Antibody Fv mutants against a Paenibacillus PqqD family chaperone

The target is a lasso peptide biosynthesis PqqD family chaperone from Paenibacillus: MAANTAITSTDKIIQAQGGLVTDMDGEKVMMSITNGKYYSLGEVGSRIWELAASPVSMEDIVSALLQEYEVDPAACRTEVAMFLEQLRREGLIHVAPAERL

The starting Fv, numbered sequentially along each chain: VH: DVQLQESGPSLVKPSQTLSLTCSVTGDLVSKDIWSWIRKFPGNRLEYMGYVTPRGKAFYNPSLKSRISITRDTSKNQYYLDLNSVTTEDTATYYCANLIYDYWGQGTLVTVSA VL: DIVLTQSPATLSVTPGNSVSLSCRASQSVDHYLHWYQQKSHESPRLLIKYASTLHSGIPSRFRGRGRGTRFRLSINSVETEDFGMYFCQQAYQKLRTFGGGTKLEIK

Computed backbone of the complex, before any changes:
């Protein structure tokens, strides 16, 4: 599927229904639709997934991670953006423009 | 719906410890960043500190030796302890989640002999 | 600490007129600057996130601009419900800081 434009800082992100991410011993595990492999989301990836349980922007995710972890801000934003694009490709999140509706 | 409610004494004597509780419903204290903010007479706001999902707390340096923020995830509550208070600590105290703009109603604490 | 200086301290306006409030940061906060409103006996309410993003449910007459060290909040056609305190807040550092506030009052 052709990707939409890059996720903007104000787009809203929310977990998609469908259950391709599950808890295994307190760690989130994702099944990739593309290659059929299972990936552990890791501690930070699991945290990003949890933040997306309710509509959240990429900037809010970055802001939360900057307060929770000792990470470089520029690297954090880049890595969050790349990770969210992967989740979108796998159909695990929905991305919509920031709007009242 | 997420709701936050501050509770604790409204009057504390100088040199004592101010202890407040924030009770949270509709969200998990274990899974978010939770803050304490206070508003002084004269409408100045001060960010006091926060606790993270990993259980670590971070404090305003101006309060560092006097402040403690802790949580009890089994009760879904988090706490503020401010030691050695003076009349300058008289303020309205808020618990909040600033990512989602959740605020308690605020509780006025007066420090007076 | 990042110091946020708000001006003016008090702004008197007749309803229907437009106003602009200023917030200056002592060092760059990029776009990590939020605007809050607080009316008497209420908790703060978020208006603008990240310098210019209108928070959900906030009327479009509120607009934010700025980046780095200089920020403005504009209110087109002030309504009677808009009177109260306005604070800027930086979210650039782990320790958030607030500006000293601008009181918007009826002229």
């Amino acid at each position: 599927m052709a990707a939409n434009t890059a996720i903007t800082s104000t787009d809203k992100i929310i977990q998609a229904q469908g259950g391709l991410v599950t808890d295994m011993d307190g760690e989130k595990v994702m099944m990739s639709i593309t290659n059929g492999k299972y990936y552990s989301l890791g501690e930070v990836g699991s945290r990003i997934w949890e933040l997306a349980a309710s509509p959240v922007s990429m900037e809010d995710i970055v802001s939360a991670l900057l307060q929770e972890y000792e990470v470089d801000p520029a690297a954090c934003r880049t890595e969050v953006a790349m990770f969210l694009e992967q989740l979108r490709r796998e159909g695990l999140i929905h991305v919509a423009p920031a709007e009242r509706l | 719906d997420v709701q936050l409610q501050e509770s604790g004494p409204s009057l504390v004597k100088p040199s004592q410890t101010l202890s407040l509780t924030c009770s949270v419903t509709g969200d998990l204290v274990s899974k978010d960043i939770w803050s304490w903010i206070r508003k002084f007479p004269g409408n100045r706001l001060e960010y006091m500190g926060y606790v993270t999902p990993r259980g670590k707390a971070f404090y305003n340096p101006s309060l560092k030796s006097r402040i403690s923020i802790t949580r009890d995830t089994s009760k879904n509550q988090y706490y503020l302890d401010l030691n050695s208070v003076t009349t300058e600590d008289t303020a309205t105290y808020y618990c909040a989640n600033l990512i989602y703009d959740y605020w308690g109603q605020g509780t006025l604490v007066t420090v007076s002999a | 600490d990042i110091v946020l200086t708000q001006s003016p301290a008090t702004l008197s306006v007749t309803p229907g007129n437009s106003v602009s409030l200023s917030c200056r940061a002592s060092q760059s906060v990029d776009h990590y600057l939020h605007w809050y409103q607080q009316k008497s006996h209420e908790s703060p309410r978020l208006l603008i996130k990240y310098a210019s993003t209108l928070h959900s449910g906030i009327p479009s007459r509120f607009r934010g601009r700025g980046r780095g060290t200089r920020f403005r909040l504009s209110i087109n056609s002030v309504e009677t419900e808009d009177f109260g305190m306005y604070f800027c807040q930086q979210a650039y550092q782990k320790l958030r800081t607030f500006g000293g506030g601008t009181k918007l009052e009826i002229k």

All structures and outcomes here come from computational prediction, and none is measured in an assay.

The first mutant pairs heavy F to V at position 58 with light Y to L at position 92, and the calculation strongly disfavors it. Heavy F58 only grazes target Q67, while light Y92 in CDR-L3 makes no consistent contact. The mutant has no reliably modelled placement, which those sparse contacts do not explain. The starting design remains the incumbent.

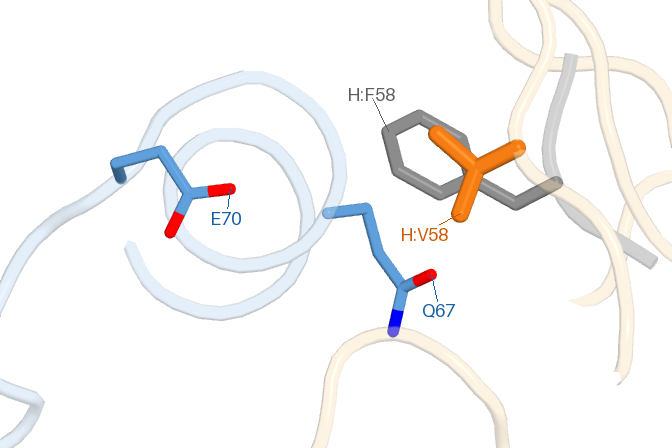
Heavy F58V near target Q67 and E70, with the old side chain gray, the new one orange and target residues blue. Here and below, any dashes link polar atoms that lie close in one sampled model; the text counts only contacts that most of the models share.

Light Y to L at position 50 is predicted to diminish binding sharply. This CDR-L2 tyrosine lies against target E59 and D60, hydrogen bonding to their backbone and to the D60 side chain. Leucine has neither ring nor hydroxyl, which may be why the model cannot settle on a complex.

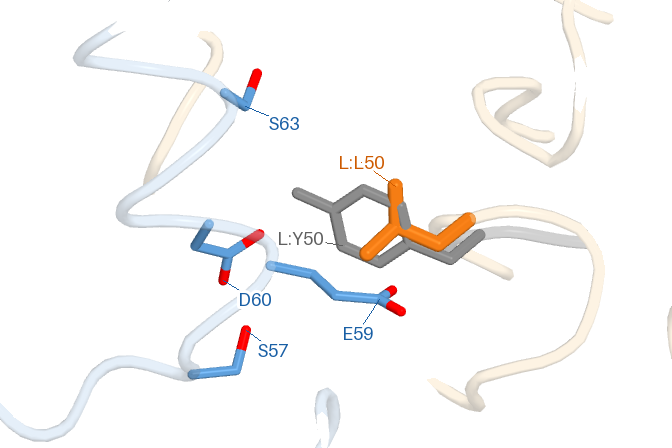
Light Y50L with target S57, E59, D60 and S63.

Light H to N at position 31 plus light K to A at position 49 is heavily disfavored by the calculation. H31 in CDR-L1 touches and hydrogen bonds to target E59, and framework K49 forms a salt bridge with target D60. Alanine cannot keep that bridge and asparagine offers less surface than histidine, but either change could be behind the uncertain docking.

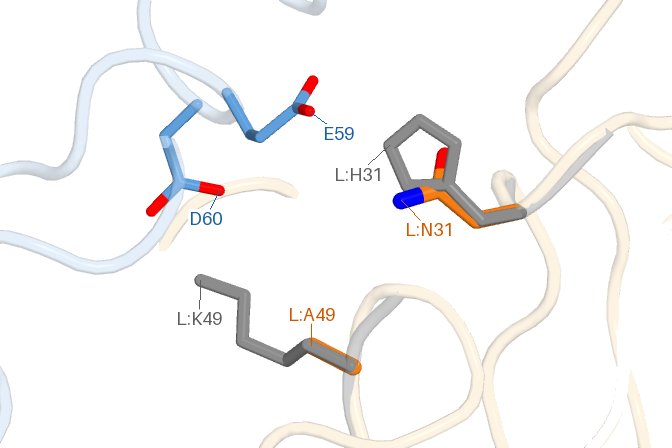
Light H31N and K49A, overlaid on the earlier pose, with target E59 and D60.

Heavy Y to F at position 100 brings a large predicted loss of binding. This CDR-H3 tyrosine only brushes target L51, P55 and V56, yet without its hydroxyl no dependable complex emerges. A polar tip may matter here, though the contacts show no hydrogen bond to account for it.

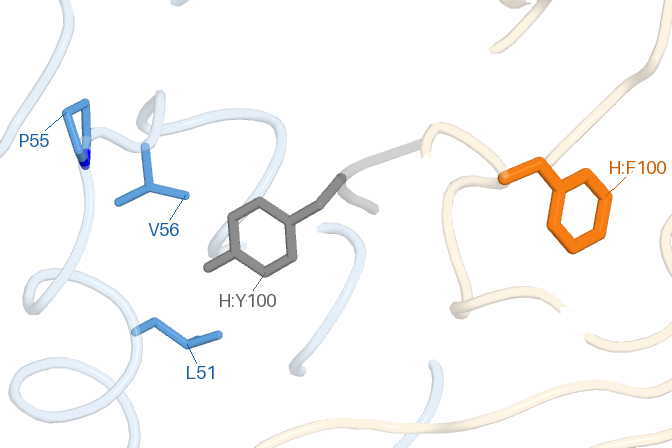
Heavy Y100F, overlaid on the earlier pose, with target L51, P55 and V56.

The calculation strongly disfavors heavy Y to I at position 50 combined with light R to I at position 96. Both original residues rest against target Q67: heavy Y50 in CDR-H2 hydrogen bonds to its backbone, and light R96 in CDR-L3 to its side chain and to target S63. Isoleucine side chains cannot make such bonds, a plausible reason the placement becomes unreliable, though the two changes cannot be separated.

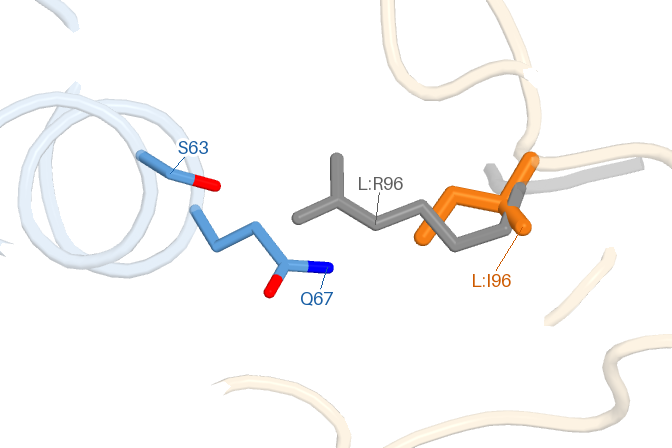
Light R96I, overlaid on the earlier pose, with target S63 and Q67.

Heavy I to Y at position 33 is predicted to diminish binding greatly. I33 in CDR-H1 sits against target A64, Q67 and E68 on a helix face. The tyrosine version yields no trustworthy complex, perhaps because the ring is too bulky for that space.

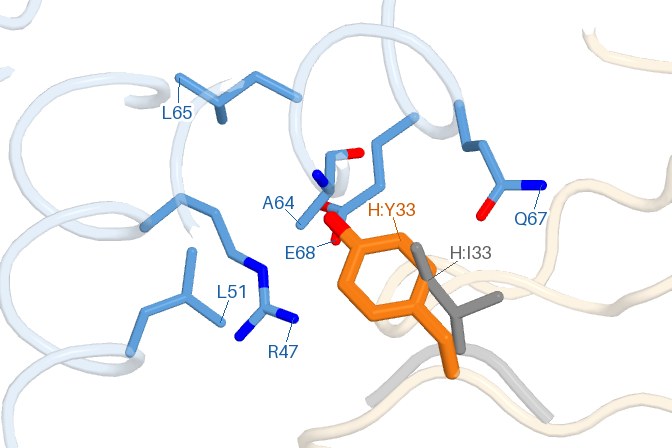
Heavy I33Y, overlaid on the earlier pose, with target R47, L51, A64, L65, Q67 and E68.

Light Y to K at position 50 is also strongly disfavored by the calculation. A positive charge might seem to suit target E59 and D60, but the docking becomes uncertain. Presumably a flexible lysine cannot reproduce the tyrosine's flat surface and backbone hydrogen bonds.

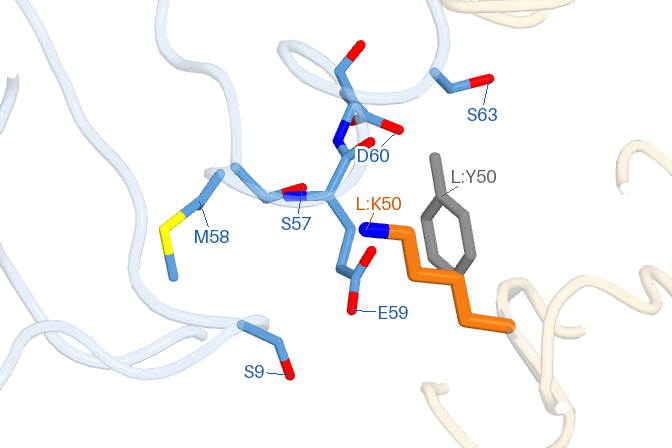
Light Y50K, overlaid on the earlier pose, with target S9, S57, M58, E59, D60 and S63.

With light T to I at position 53, predicted binding falls steeply. T53 in CDR-L2 touches target T10 in a loop, and the isoleucine mutant cannot be placed with confidence. A small polar residue may fit better, but this modest contact hardly explains so large an effect.

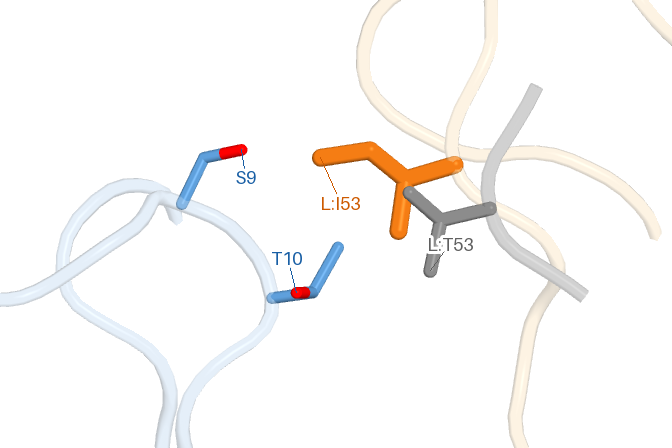
Light T53I with target S9 and T10.

Heavy I to L at position 33 leaves predicted binding about the same. Leucine keeps the contact with target Q67 but gives up A64 and E68. Elsewhere, heavy I99 loses touch with target D60, and light K94 loses its hydrogen bonds to the backbone of target L66 and Y69. An aliphatic residue of similar size seems tolerated, but the starting design is still the incumbent.

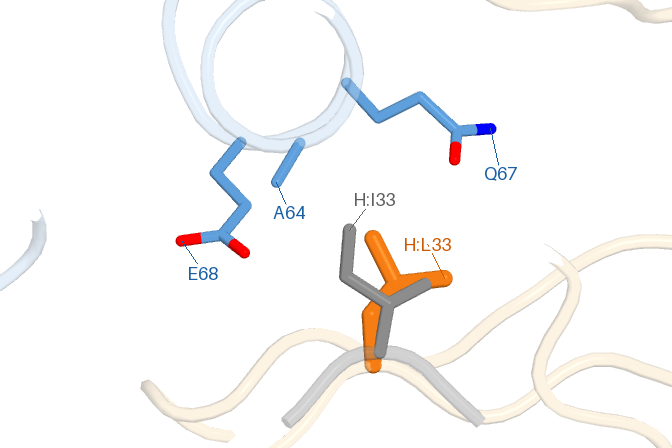
Heavy I33L with target A64, Q67 and E68.

Heavy Y to R at position 100 is predicted to boost binding greatly. Where tyrosine merely skims the target, arginine hydrogen bonds to the backbone of target L51 at the end of a helix. Carbonyls at a helix's C-terminal end often lack partners, so a long, positively charged donor is a plausible fit. It also agrees with the poor showing of phenylalanine. This mutant becomes the incumbent.

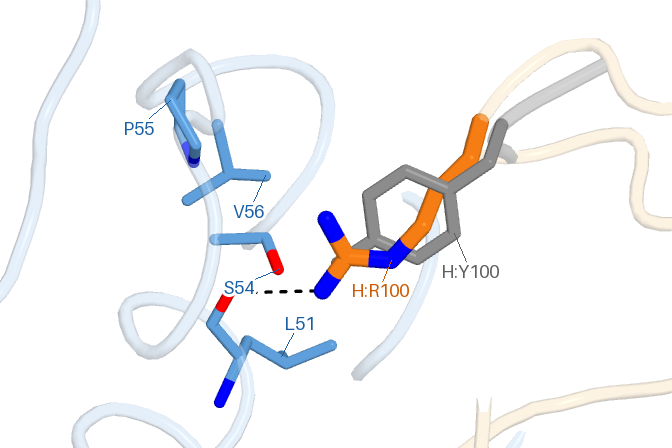
Heavy Y100R with target L51, S54, P55 and V56.

On that background, heavy Y to V at position 50 together with light Y to N at position 50 is strongly disfavored by the calculation. Heavy V50 scarcely reaches target Q67 and loses the backbone hydrogen bond. Light N50 touches and hydrogen bonds to target E59, but drops the tyrosine's backbone bonds and its hold on D60. Light H31 also lets go of target E59, and light K94 of the target Y69 backbone. Both smaller side chains appear to thin the interface, in unknown shares.

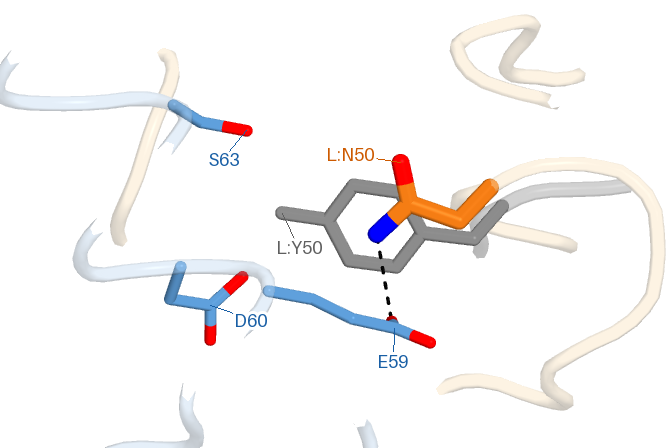
Light Y50N with target E59, D60 and S63.

Heavy F to V at position 58 and light Y to L at position 92 return, now alongside heavy R100, and the calculation favors them. Heavy V58 gives up the phenylalanine's faint contact with target Q67 and E70. Light L92 gains a nonpolar contact with target P73, and light S56 picks up a hydrogen bond to target E99. Neither change can be credited alone. Since the same pair fares badly in the starting design, its benefit seems to depend on R100. This mutant is the new incumbent.

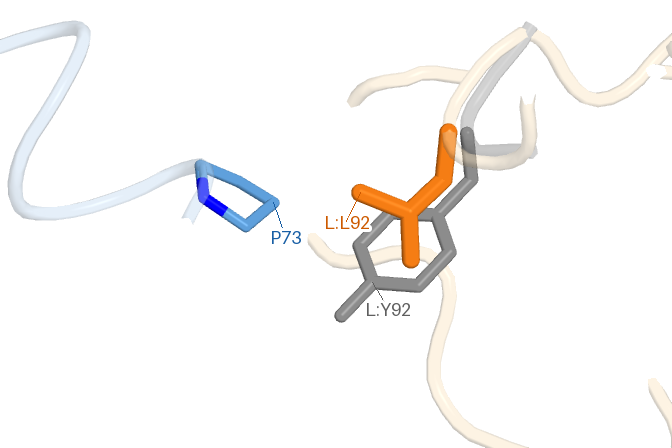
Light Y92L with target P73.

Light K to H at position 49 with light L to M at position 92 is predicted to diminish binding severely, leaving no convincing complex. Histidine is shorter than lysine and mostly uncharged, so it is unlikely to keep the salt bridge to target D60. Methionine may also sit differently from leucine against target P73. Either could be responsible.

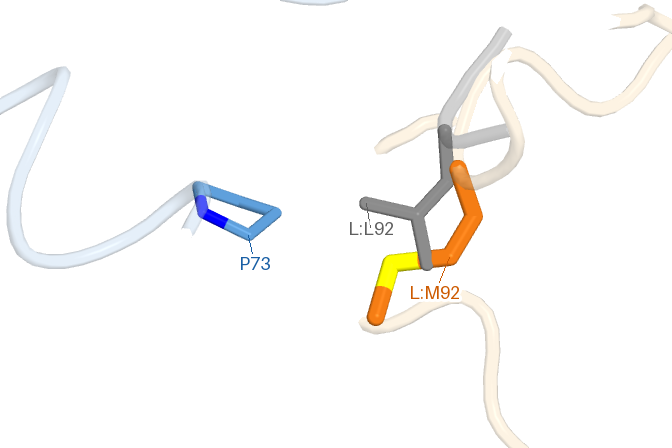
Light L92M, overlaid on the earlier pose, with target P73.

The calculation heavily disfavors heavy R to P at position 100 plus light S to N at position 56. Proline cannot donate the hydrogen bond to the target L51 backbone and may distort CDR-H3, while asparagine may upset the CDR-L2 serine's bond to target E99. The model finds no secure placement, and the blame cannot be divided.

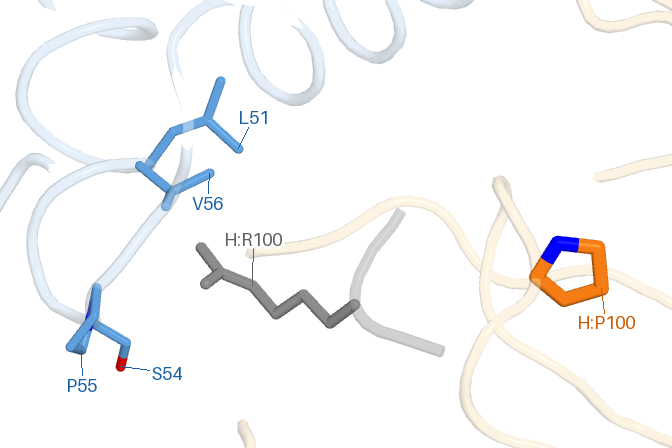
Heavy R100P, overlaid on the earlier pose, with target L51, S54, P55 and V56.

Heavy Y to H at position 50 is predicted to diminish binding, though less drastically. Histidine preserves both the contact with target Q67 and the bond to its backbone, so the differences lie elsewhere. Light K94 now leans on target Q67 but loses hydrogen bonds involving target L66 and Q67, and light T53 leaves target T10. Heavy R54 gains contact with target E43, and heavy R100 bonds to the target P55 backbone. The smaller ring may shift the overall fit unfavorably.

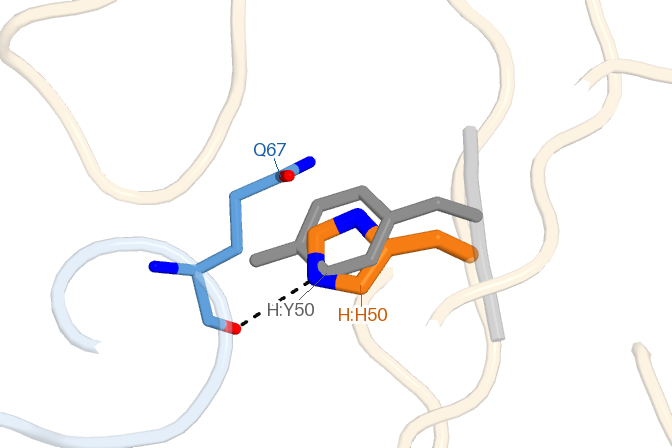
Heavy Y50H with target Q67.

Heavy L to S at position 28 with heavy S to K at position 30 makes no appreciable difference to the calculation. Neither CDR-H1 position engages the target consistently before or after, which probably explains the tolerance. The bond from light S56 to target E99 disappears with no evident cost, and the incumbent stays.

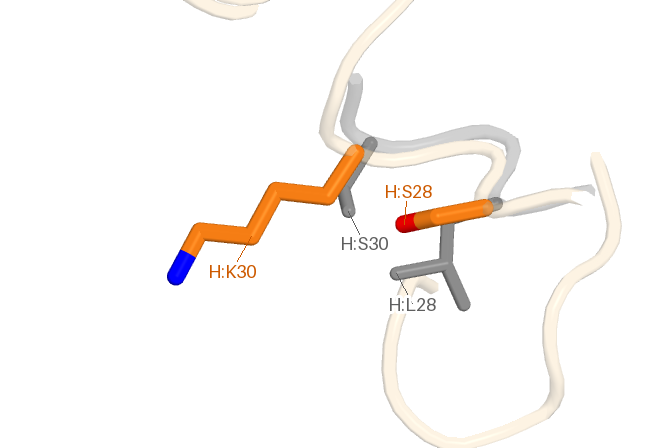
Heavy L28S and S30K, with no target residue close enough to draw.

The best design overall carries heavy F to V at position 58, heavy Y to R at position 100 and light Y to L at position 92. It has a confidently modelled interface and is predicted to bind far better than the starting design: VH: DVQLQESGPSLVKPSQTLSLTCSVTGDLVSKDIWSWIRKFPGNRLEYMGYVTPRGKAVYNPSLKSRISITRDTSKNQYYLDLNSVTTEDTATYYCANLIRDYWGQGTLVTVSA VL: DIVLTQSPATLSVTPGNSVSLSCRASQSVDHYLHWYQQKSHESPRLLIKYASTLHSGIPSRFRGRGRGTRFRLSINSVETEDFGMYFCQQALQKLRTFGGGTKLEIK

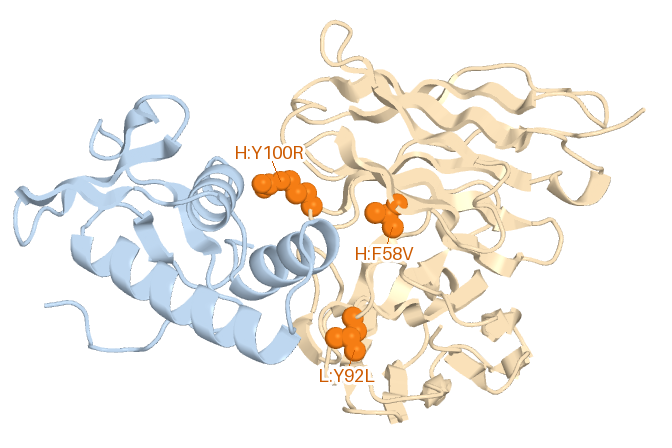
The final complex, with the target pale blue, the binder pale orange and side chains that differ from the start as orange spheres.

The predictions favor a binder that covers the target helix from E59 to E68 and meets nearby acids with positive charge: light K49 for target D60, light K94 for target E70 and heavy R54 for target E43. They favor tyrosine at position 50 of both chains, heavy against target Q67 and light against target E59 and D60, with light H31 also holding E59. Heavy 33 suits isoleucine or leucine, and heavy I99 supplies further contact along the helix. The clearest predicted gain comes from arginine at heavy 100, donating a hydrogen bond to the target L51 backbone. With that in place, heavy V58 and light L92 are favored as a pair, the leucine meeting target P73.

On the same predictions, avoid replacing either Y50, putting a bulky ring at heavy 33, using a nonpolar residue at heavy 100 or swapping light T53 for isoleucine. Light K49 and R96 are safest left alone, although both are changed only in pairs.